# Mutating a nanobody against a putative Fis-like DNA-binding protein

The surface covered by this nanobody spans several helices and a connecting loop of a putative Fis-like DNA-binding protein from Cellvibrionales. The loop is rich in acidic residues, while the helices mix polar and nonpolar side chains. All structures and binding effects described here are computed predictions, not measurements.

Target sequence: MRGEIGSVTTNTKGALKTAAEDAIRQFIETLDGEETSEFYNLVLAEVEEPLLRVVMEYTANNQSRAAAMLGLNRGTLRKKLRQYNLL

Starting nanobody: QVQLAESGGGLVQAGGSLRLSCAASGRTDSIVREGWFRQAPGKERDFVAGIIIAIGLTYYADSVKGRFTITRDNYKNTLYLQMDSLKPEDTAVYYCKGIFYDSSISRYQKVWGQGTLVTVSS

Modelled complex:
């Protein structure tokens, strides 16, 4: 099985992890000496917005179902939705 | 696809204030991050301040914290840098920078403005 080859690649990550890693590498290429103390928040915002958008679509805009699916309480979900203008 | 144009530079005495603007045009809805950089004569270009547009998060180089404020008018697609308590060492050409997503090649790209000169006299 995969134990032998390096294919290692072994890229045991799924498509989502691979796409996220590629996007993060692109972001790093654009820094040009920008302070990176906020990079965590940058990456989270770029991922969190599409996550919320897709889950709201999947749940037909049912905030209770979306919150349950995401593992968030409804107040937290509403705050994030408002932050991204998804309400 | 995106163009940036700075304005508002000029000559000001130490302790004074100045406000820079950076107007974005083109596919402005694709811009995800913007910032200000500056380059003093003979020096490398240094980071000044940035903003993550989706969440309005701002961040600053230590040398300007408390004196400079970055803001963005999302309806006009215009970035601002309010510079207060200016010092001679703030003299530089100030550039705005944008990071946008180019869907035609599925990559983030950067764009720079042409720069605006700020001179702070003592």
């Amino acid at each position: 099985m995969r134990g032998e080859i390096g294919s290692v690649t072994t890229n045991t990550k799924g498509a989502l992890k691979t796409a996220a890693e590629d996007a993060i590498r692109q972001f790093i290429e654009t820094l040009d000496g920008e302070e990176t103390s906020e990079f965590y928040n940058l990456v989270l915002a770029e991922v969190e917005e599409p996550l919320l958008r897709v889950v709201m679509e999947y749940t037909a805009n049912n905030q209770s179902r979306a919150a349950a699916m995401l593992g968030l309480n409804r107040g937290t979900l509403r705050k994030k939705l408002r932050q991204y203008n998804l309400l | 696809q995106v163009q940036l144009a700075e304005s508002g530079g000029g000559l000001v005495q130490a302790g004074g204030s100045l406000r820079l603007s950076c107007a974005a045009s083109g596919r402005t809805d694709s811009i995800v991050r913007e910032g200000w950089f500056r380059q003093a004569p003979g020096k490398e270009r240094d980071f000044v301040a940035g903003i993550i547009i989706a969440i309005g998060l701002t961040y600053y180089a230590d040398s300007v914290k408390g004196r400079f404020t970055i803001t963005r008018d999302n309806y006009k697609n215009t970035l601002y840098l309010q510079m207060d308590s200016l010092k001679p060492e703030d003299t530089a050409v100030y550039y705005c920078k944008g990071i946008f997503y180019d869907s035609s090649i599925s990559r983030y790209q950067k764009v720079w403005g042409q720069g605006t000169l700020v001179t702070v006299s003592s």

Residues are numbered sequentially along each chain, without an antibody numbering scheme. Each trial mutates the nanobody and compares the result with the template, the best design so far. Residues belong to the nanobody unless identified as the target's.

## Trial 1. Positions 32 and 108

This trial puts alanine in place of Val32 in CDR1 and serine in place of Tyr108 in CDR3. Val32 touches target Glu46. Tyr108 lies against target Gln26 and Phe27, hydrogen-bonds to Glu46 and makes a backbone hydrogen bond to Gln26.

The modelled interaction gets weaker, and the variant cannot be placed reliably on the target. Both mutations remove nonpolar surface, but their effects cannot be separated.

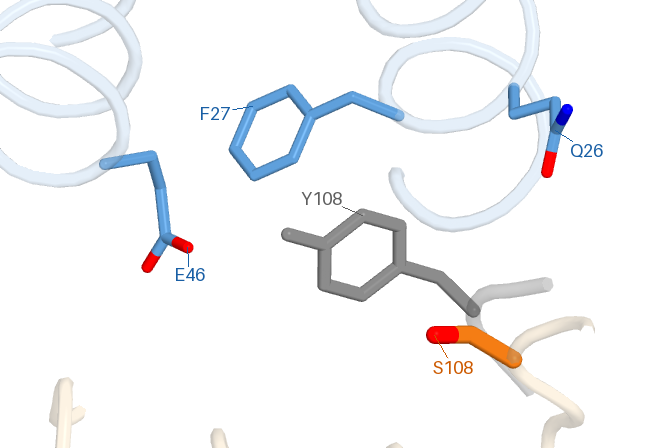
Serine in place of Tyr108 beside target Gln26, Phe27 and Glu46, with the old side chain gray, the new one orange and the target's residues blue. Here and below, any dashes link polar atoms that lie close in one sampled model; the text follows the consensus of the predictions, so the two can differ.

## Trial 2. Position 108

Threonine in place of Tyr108 exchanges the ring that meets target Gln26, Phe27 and Glu46 for a short, branched side chain.

The variant is a far poorer predicted binder, with no dependable binding geometry. Threonine keeps a hydroxyl group, but probably cannot cover the target's phenylalanine or reach its glutamate.

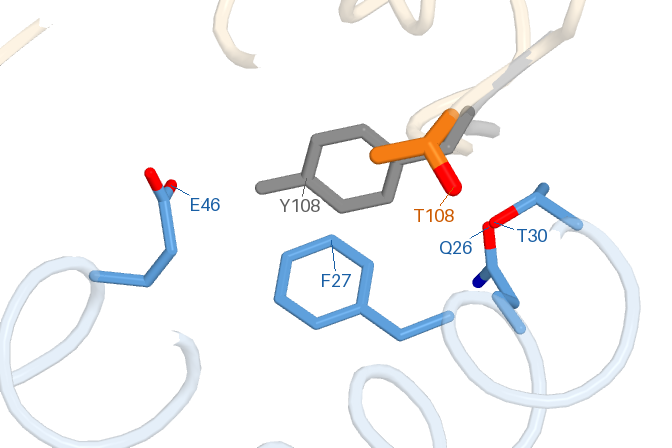
Threonine in place of Tyr108, laid onto the template's pose, with target Gln26, Phe27, Thr30 and Glu46.

## Trial 3. Positions 57 and 108

Phenylalanine in place of Leu57 in CDR2 accompanies arginine in place of Tyr108. The leucine rests against target Glu38 and Asn41, and the tyrosine against target Gln26 and Phe27.

Together they are predicted to weaken binding greatly. The nanobody's position becomes uncertain, and this trial alone cannot divide the blame.

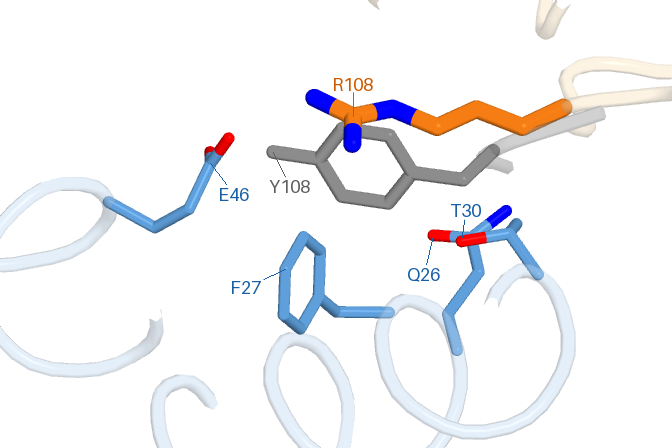
Arginine in place of Tyr108, with target Gln26, Phe27, Thr30 and Glu46.

## Trial 4. Position 55

The mutation is tyrosine in place of Ile55, a CDR2 residue touching target Ala45, Gln83 and Tyr84.

Predicted binding is about the same, so the template stays. Tyr55 keeps contact with target Ala45 and Tyr84 and hydrogen-bonds to target Glu46 and Glu49. These gains may be offset by lost contacts, including that of Leu57 with target Asn41.

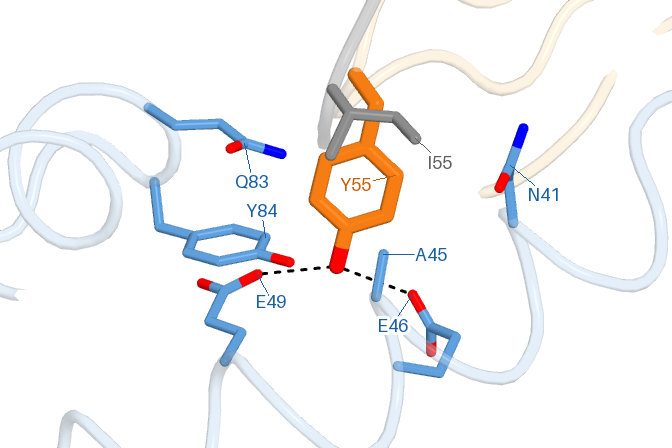
Tyrosine in place of Ile55, with target Asn41, Ala45, Glu46, Glu49, Gln83 and Tyr84.

## Trial 5. Position 59

Tyr59 in CDR2 hydrogen-bonds to target Glu34 and lies against both it and Glu38. The variant has leucine in place of Tyr59.

The modelled interaction gets much weaker, and no trustworthy arrangement emerges. A branched, nonpolar side chain may fit badly among the target's carboxylates.

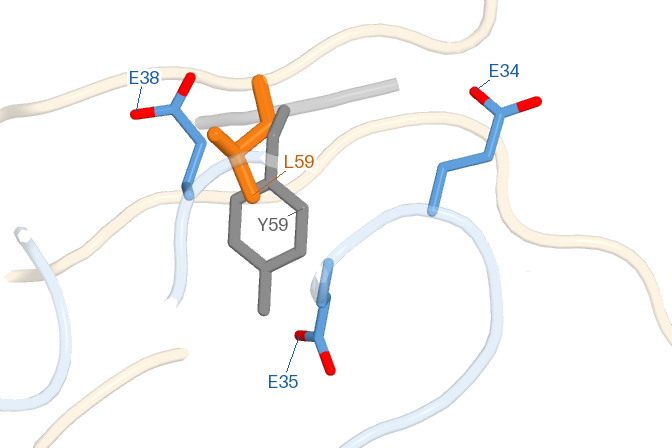
Leucine in place of Tyr59, with target Glu34, Glu35 and Glu38.

## Trial 6. Position 108

Arginine in place of Tyr108 now appears alone, replacing the ring beside target Gln26, Phe27 and Glu46.

This is a poorer predicted binder, again of uncertain placement. Arginine could in principle pair with the glutamate, but apparently cannot substitute for the ring. The larger loss in trial 3 suggests that Phe57 adds a penalty there.

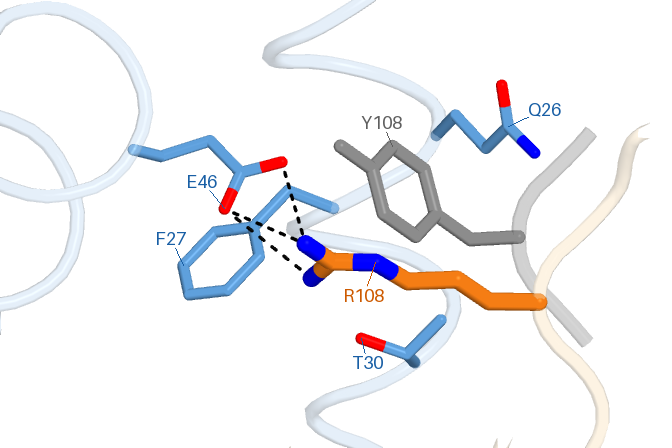
Arginine in place of Tyr108, with target Gln26, Phe27, Thr30 and Glu46.

## Trial 7. Position 108

Lysine in place of Tyr108 brings a flexible, positive side chain to where the tyrosine touches target Phe27 and bonds to target Glu46.

The mutation is predicted to weaken binding and leaves the docking in doubt. A slender chain probably covers the target's phenylalanine less well than a flat ring does.

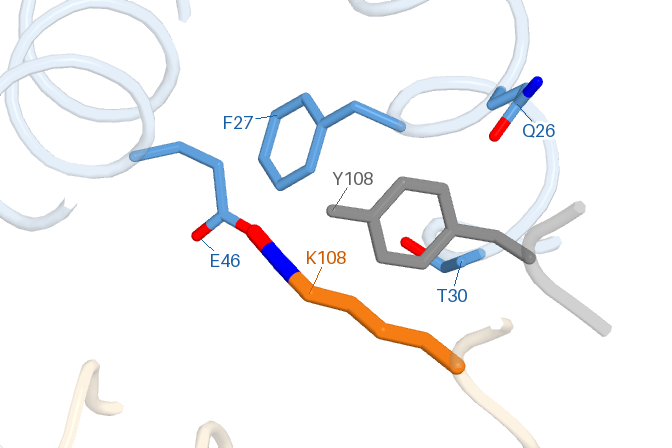
Lysine in place of Tyr108, with target Gln26, Phe27, Thr30 and Glu46.

## Trial 8. Position 108

With asparagine in place of Tyr108, a small amide replaces the ring that meets target Gln26, Phe27 and Glu46.

The modelled interaction gets weaker, without a well-defined complex. Neither polarity nor positive charge has made up for tyrosine, which suggests that its size and aromatic face matter.

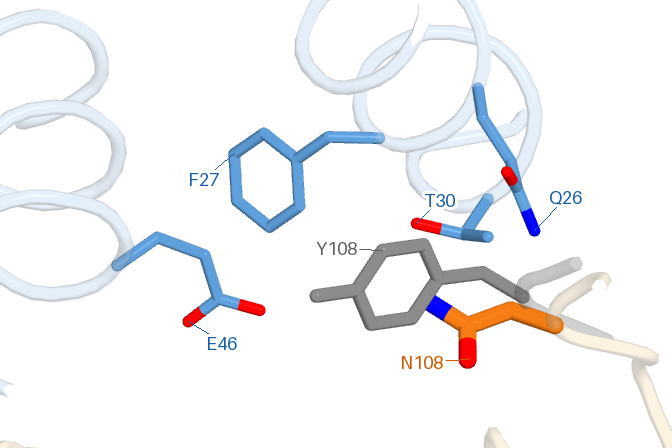
Asparagine in place of Tyr108, with target Gln26, Phe27, Thr30 and Glu46.

## Trial 9. Position 97

This trial puts histidine in place of Lys97 in CDR3. The lysine hydrogen-bonds to the backbone of target Thr30 and Leu31 and forms salt bridges with target Asp32 and Glu34.

Predicted binding hardly changes, and the template is kept. His97 makes no lasting contact with the target, and Lys110 and Trp112 no longer lie against target Asp32. The contacts do not explain why so much can be lost at so little cost.

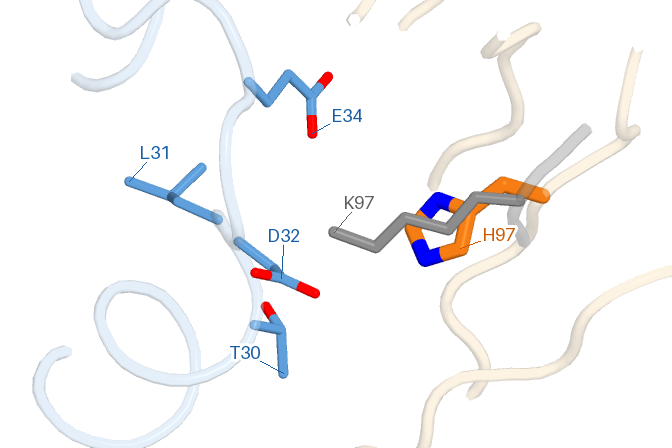
Histidine in place of Lys97, with target Thr30, Leu31, Asp32 and Glu34.

## Trial 10. Position 99

Histidine in place of Ile99 alters a CDR3 residue that rests against target Thr30.

The result is a poorer predicted binder whose orientation is unresolved. A polar ring may fit against the threonine less comfortably than isoleucine's hydrocarbon does.

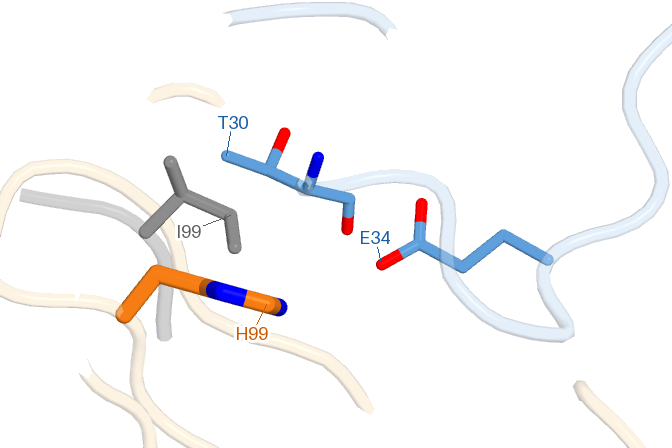
Histidine in place of Ile99, with target Thr30 and Glu34.

## Trial 11. Position 52

The mutation is threonine in place of Ile52, the CDR2 residue that lies against target Leu42.

The modelled interaction is essentially unchanged, and the mutation is not carried forward. Thr52 only grazes target Leu42, but Tyr59 now contacts that leucine and Arg33 gains a hydrogen bond to the backbone of target Thr30. These adjustments may compensate.

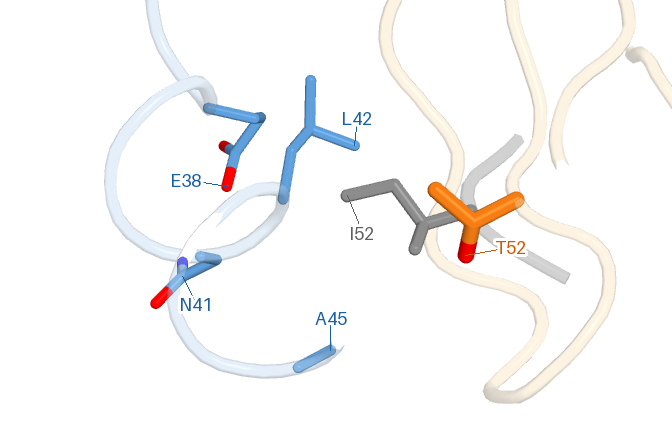
Threonine in place of Ile52, with target Glu38, Asn41, Leu42 and Ala45.

## Trial 12. Position 59

Alanine in place of Tyr59 removes the ring touching target Glu34 and Glu38, along with the hydroxyl bonded to Glu34.

Predicted binding stays about level, and the template stands. Ala59 just brushes target Glu38. The tyrosine's contacts thus seem dispensable, so the loss in trial 5 more likely reflects a poor fit of leucine than a missing hydrogen bond.

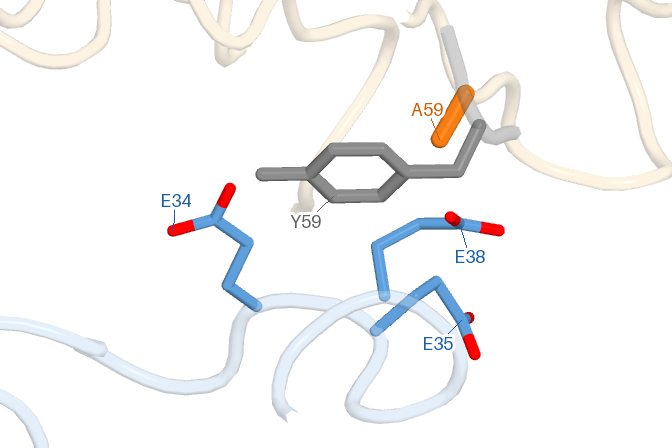
Alanine in place of Tyr59, with target Glu34, Glu35 and Glu38.

## Trial 13. Position 106

Here the variant has glutamate in place of Ser106, a CDR3 residue that makes only glancing contact with target Gln26.

The modelled interaction gets stronger, and this design becomes the template. Glu106 is just as marginal at the interface, while Ile52 gains contact with target Asn41. An indirect effect on CDR3 shape is possible, but the contacts offer no clear explanation.

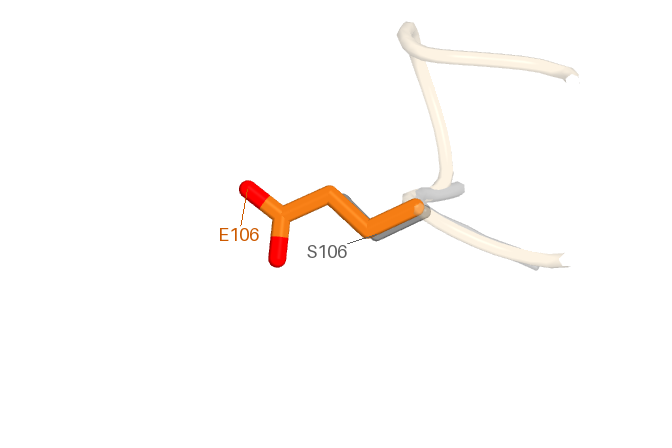
Glutamate in place of Ser106, with no target residue close enough to be drawn.

## Trial 14. Position 52

Valine in place of Ile52 shortens a side chain that now touches target Asn41 and Leu42.

The mutation is predicted to weaken binding. Val52 keeps the contact with target Leu42 but loses Asn41. That reach may matter in this template, although the similarly sized threonine was tolerated in the earlier one, so size alone is an incomplete explanation.

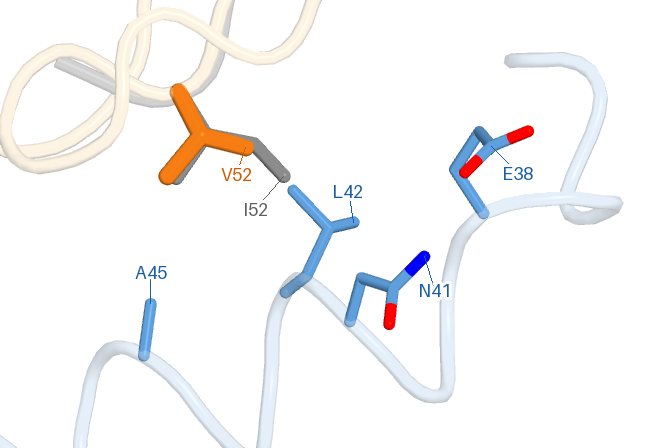
Valine in place of Ile52, with target Glu38, Asn41, Leu42 and Ala45.

## Trial 15. Position 107

This trial puts glutamine in place of Arg107, a CDR3 residue that lies along target Gln26 and forms a salt bridge with target Glu29.

The variant is a poorer predicted binder. Gln107 still touches target Gln26, but a neutral amide cannot form the salt bridge, the likely source of the loss. Val32 and Ile52 also lose contact with target Glu46 and Asn41, respectively.

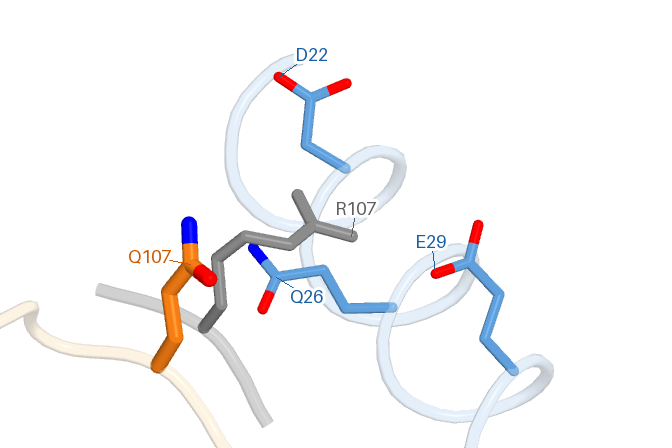
Glutamine in place of Arg107, with target Asp22, Gln26 and Glu29.

## Trial 16. Position 55

Threonine in place of Ile55 sets a smaller, more polar residue where isoleucine meets target Ala45, Gln83 and Tyr84.

The modelled interaction gets weaker. Of these partners, Thr55 retains only Tyr84. Since the larger tyrosine was tolerated, this position probably needs enough bulk to span target Ala45 and Tyr84.

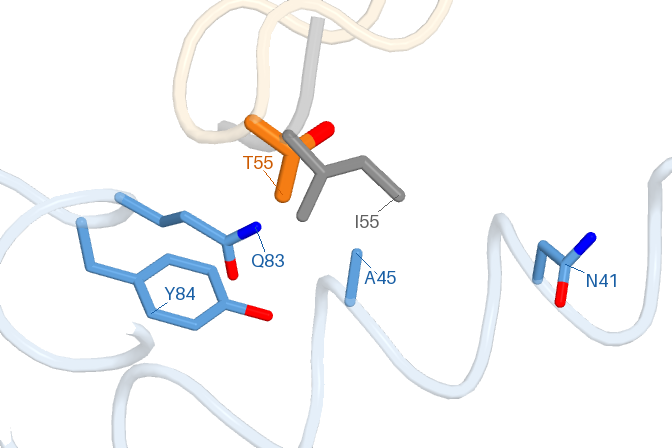
Threonine in place of Ile55, with target Asn41, Ala45, Gln83 and Tyr84.

## Trial 17. Position 57

The mutation is asparagine in place of Leu57, which rests against target Glu38 and Asn41.

It is predicted to strengthen binding and joins Glu106 in the template. Asn57 hydrogen-bonds to target Glu38, while Ile55 takes up contact with target Asn41 and Ile52 reaches Glu38. An amide of roughly leucine's size probably suits the carboxylate better than a hydrocarbon does.

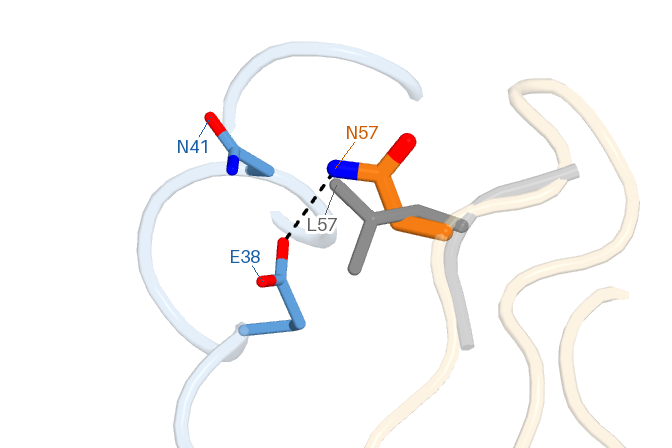
Asparagine in place of Leu57, with target Glu38 and Asn41.

## Trial 18. Positions 52 and 59

Phenylalanine in place of Ile52 is combined with asparagine in place of Tyr59. The isoleucine touches target Glu38, Asn41 and Leu42. The tyrosine touches target Glu34, Thr36 and Glu38, with a hydrogen bond to Glu34.

This is a far poorer predicted binder, and the nanobody shifts on the target. Phe52 meets target Phe27, Thr36 and Leu42, Asn59 hydrogen-bonds to target Ser37, and Arg33 loses its hydrogen bonds to target Thr30. The new contacts apparently fail to repay the displacement, which cannot be assigned to either mutation alone.

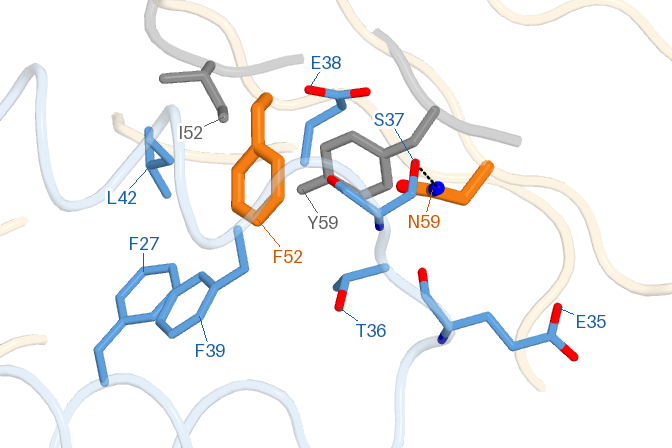
Asparagine in place of Tyr59 and phenylalanine in place of Ile52, with target Phe27, Glu35, Thr36, Ser37, Glu38, Phe39 and Leu42.

## Trial 19. Positions 97 and 110

This trial pairs arginine in place of Lys97 with alanine in place of Lys110, both in CDR3. Each lysine forms a salt bridge with target Asp32. Lys97 also bonds to target Glu34 and the backbone of target Thr30 and Leu31, while Lys110 touches Thr30.

The modelled interaction gets stronger, and both mutations enter the template. Arg97 keeps the backbone hydrogen bonds and the bridge to target Glu34, whereas Ala110 makes no persistent contact. Arginine's broad charged group may suit these acceptors, or removing a lysine may ease crowding of positive charges. Neither mutation is tested alone.

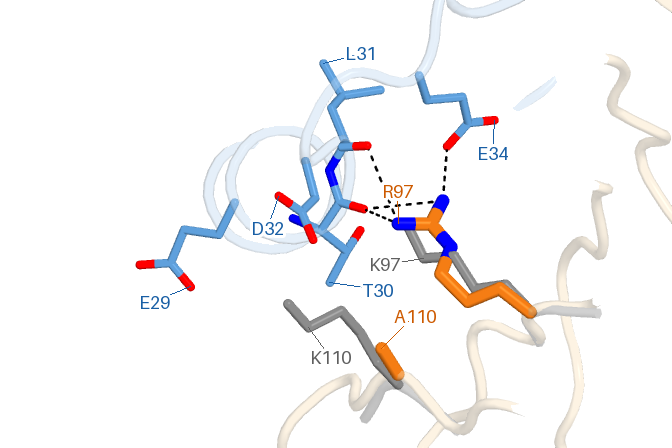
Arginine in place of Lys97 and alanine in place of Lys110, with target Glu29, Thr30, Leu31, Asp32 and Glu34.

## The resulting design

The best design carries Asn57, Arg97, Glu106 and Ala110. It is a far better predicted binder than the starting nanobody, and its interface is modelled with confidence.

Final nanobody: QVQLAESGGGLVQAGGSLRLSCAASGRTDSIVREGWFRQAPGKERDFVAGIIIAIGNTYYADSVKGRFTITRDNYKNTLYLQMDSLKPEDTAVYYCRGIFYDSSIERYQAVWGQGTLVTVSS

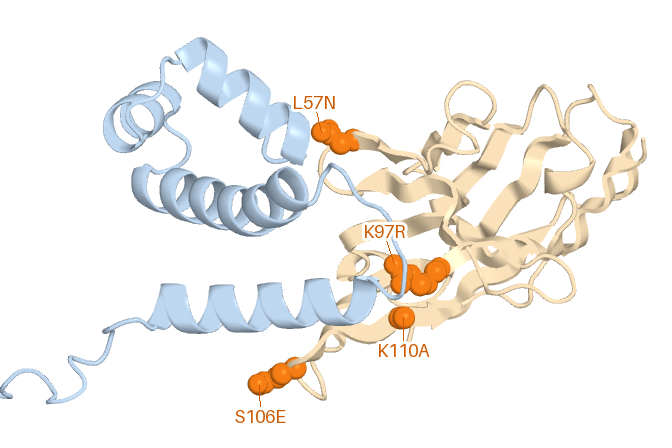
The whole final complex, with the target pale blue, the nanobody pale orange and the side chains that differ from the start as orange spheres.

## What this target wants from a binder

The predictions favor tyrosine at position 108, against target Ala23, Gln26 and Phe27. Its hydrogen bond to target Glu46 is absent from the final model, which points to the ring as the important feature. They also favor nonpolar isoleucines at 99, against target Thr30, and at 52, against target Asn41 and Leu42. Position 55 suits a bulky residue spanning target Ala45 and Tyr84.

For the target's acidic groups, the predictions favor well-placed partners: Arg107 for Glu29 and Asn57 for Glu38. Arg33 and Arg97 both bridge to target Glu34, though Arg33 is never varied and Arg97 helps only as tested, alongside Ala110. More positive charge is not automatically better, since Glu106 improves predicted binding with almost no contact. Position 59 accepts tyrosine or alanine.

The changes to avoid, on these predictions, are small or positively charged replacements at 108, histidine at 99, leucine at 59, threonine at 55, valine at 52, loss of the charge at 107, and the pairing of Phe52 with Asn59.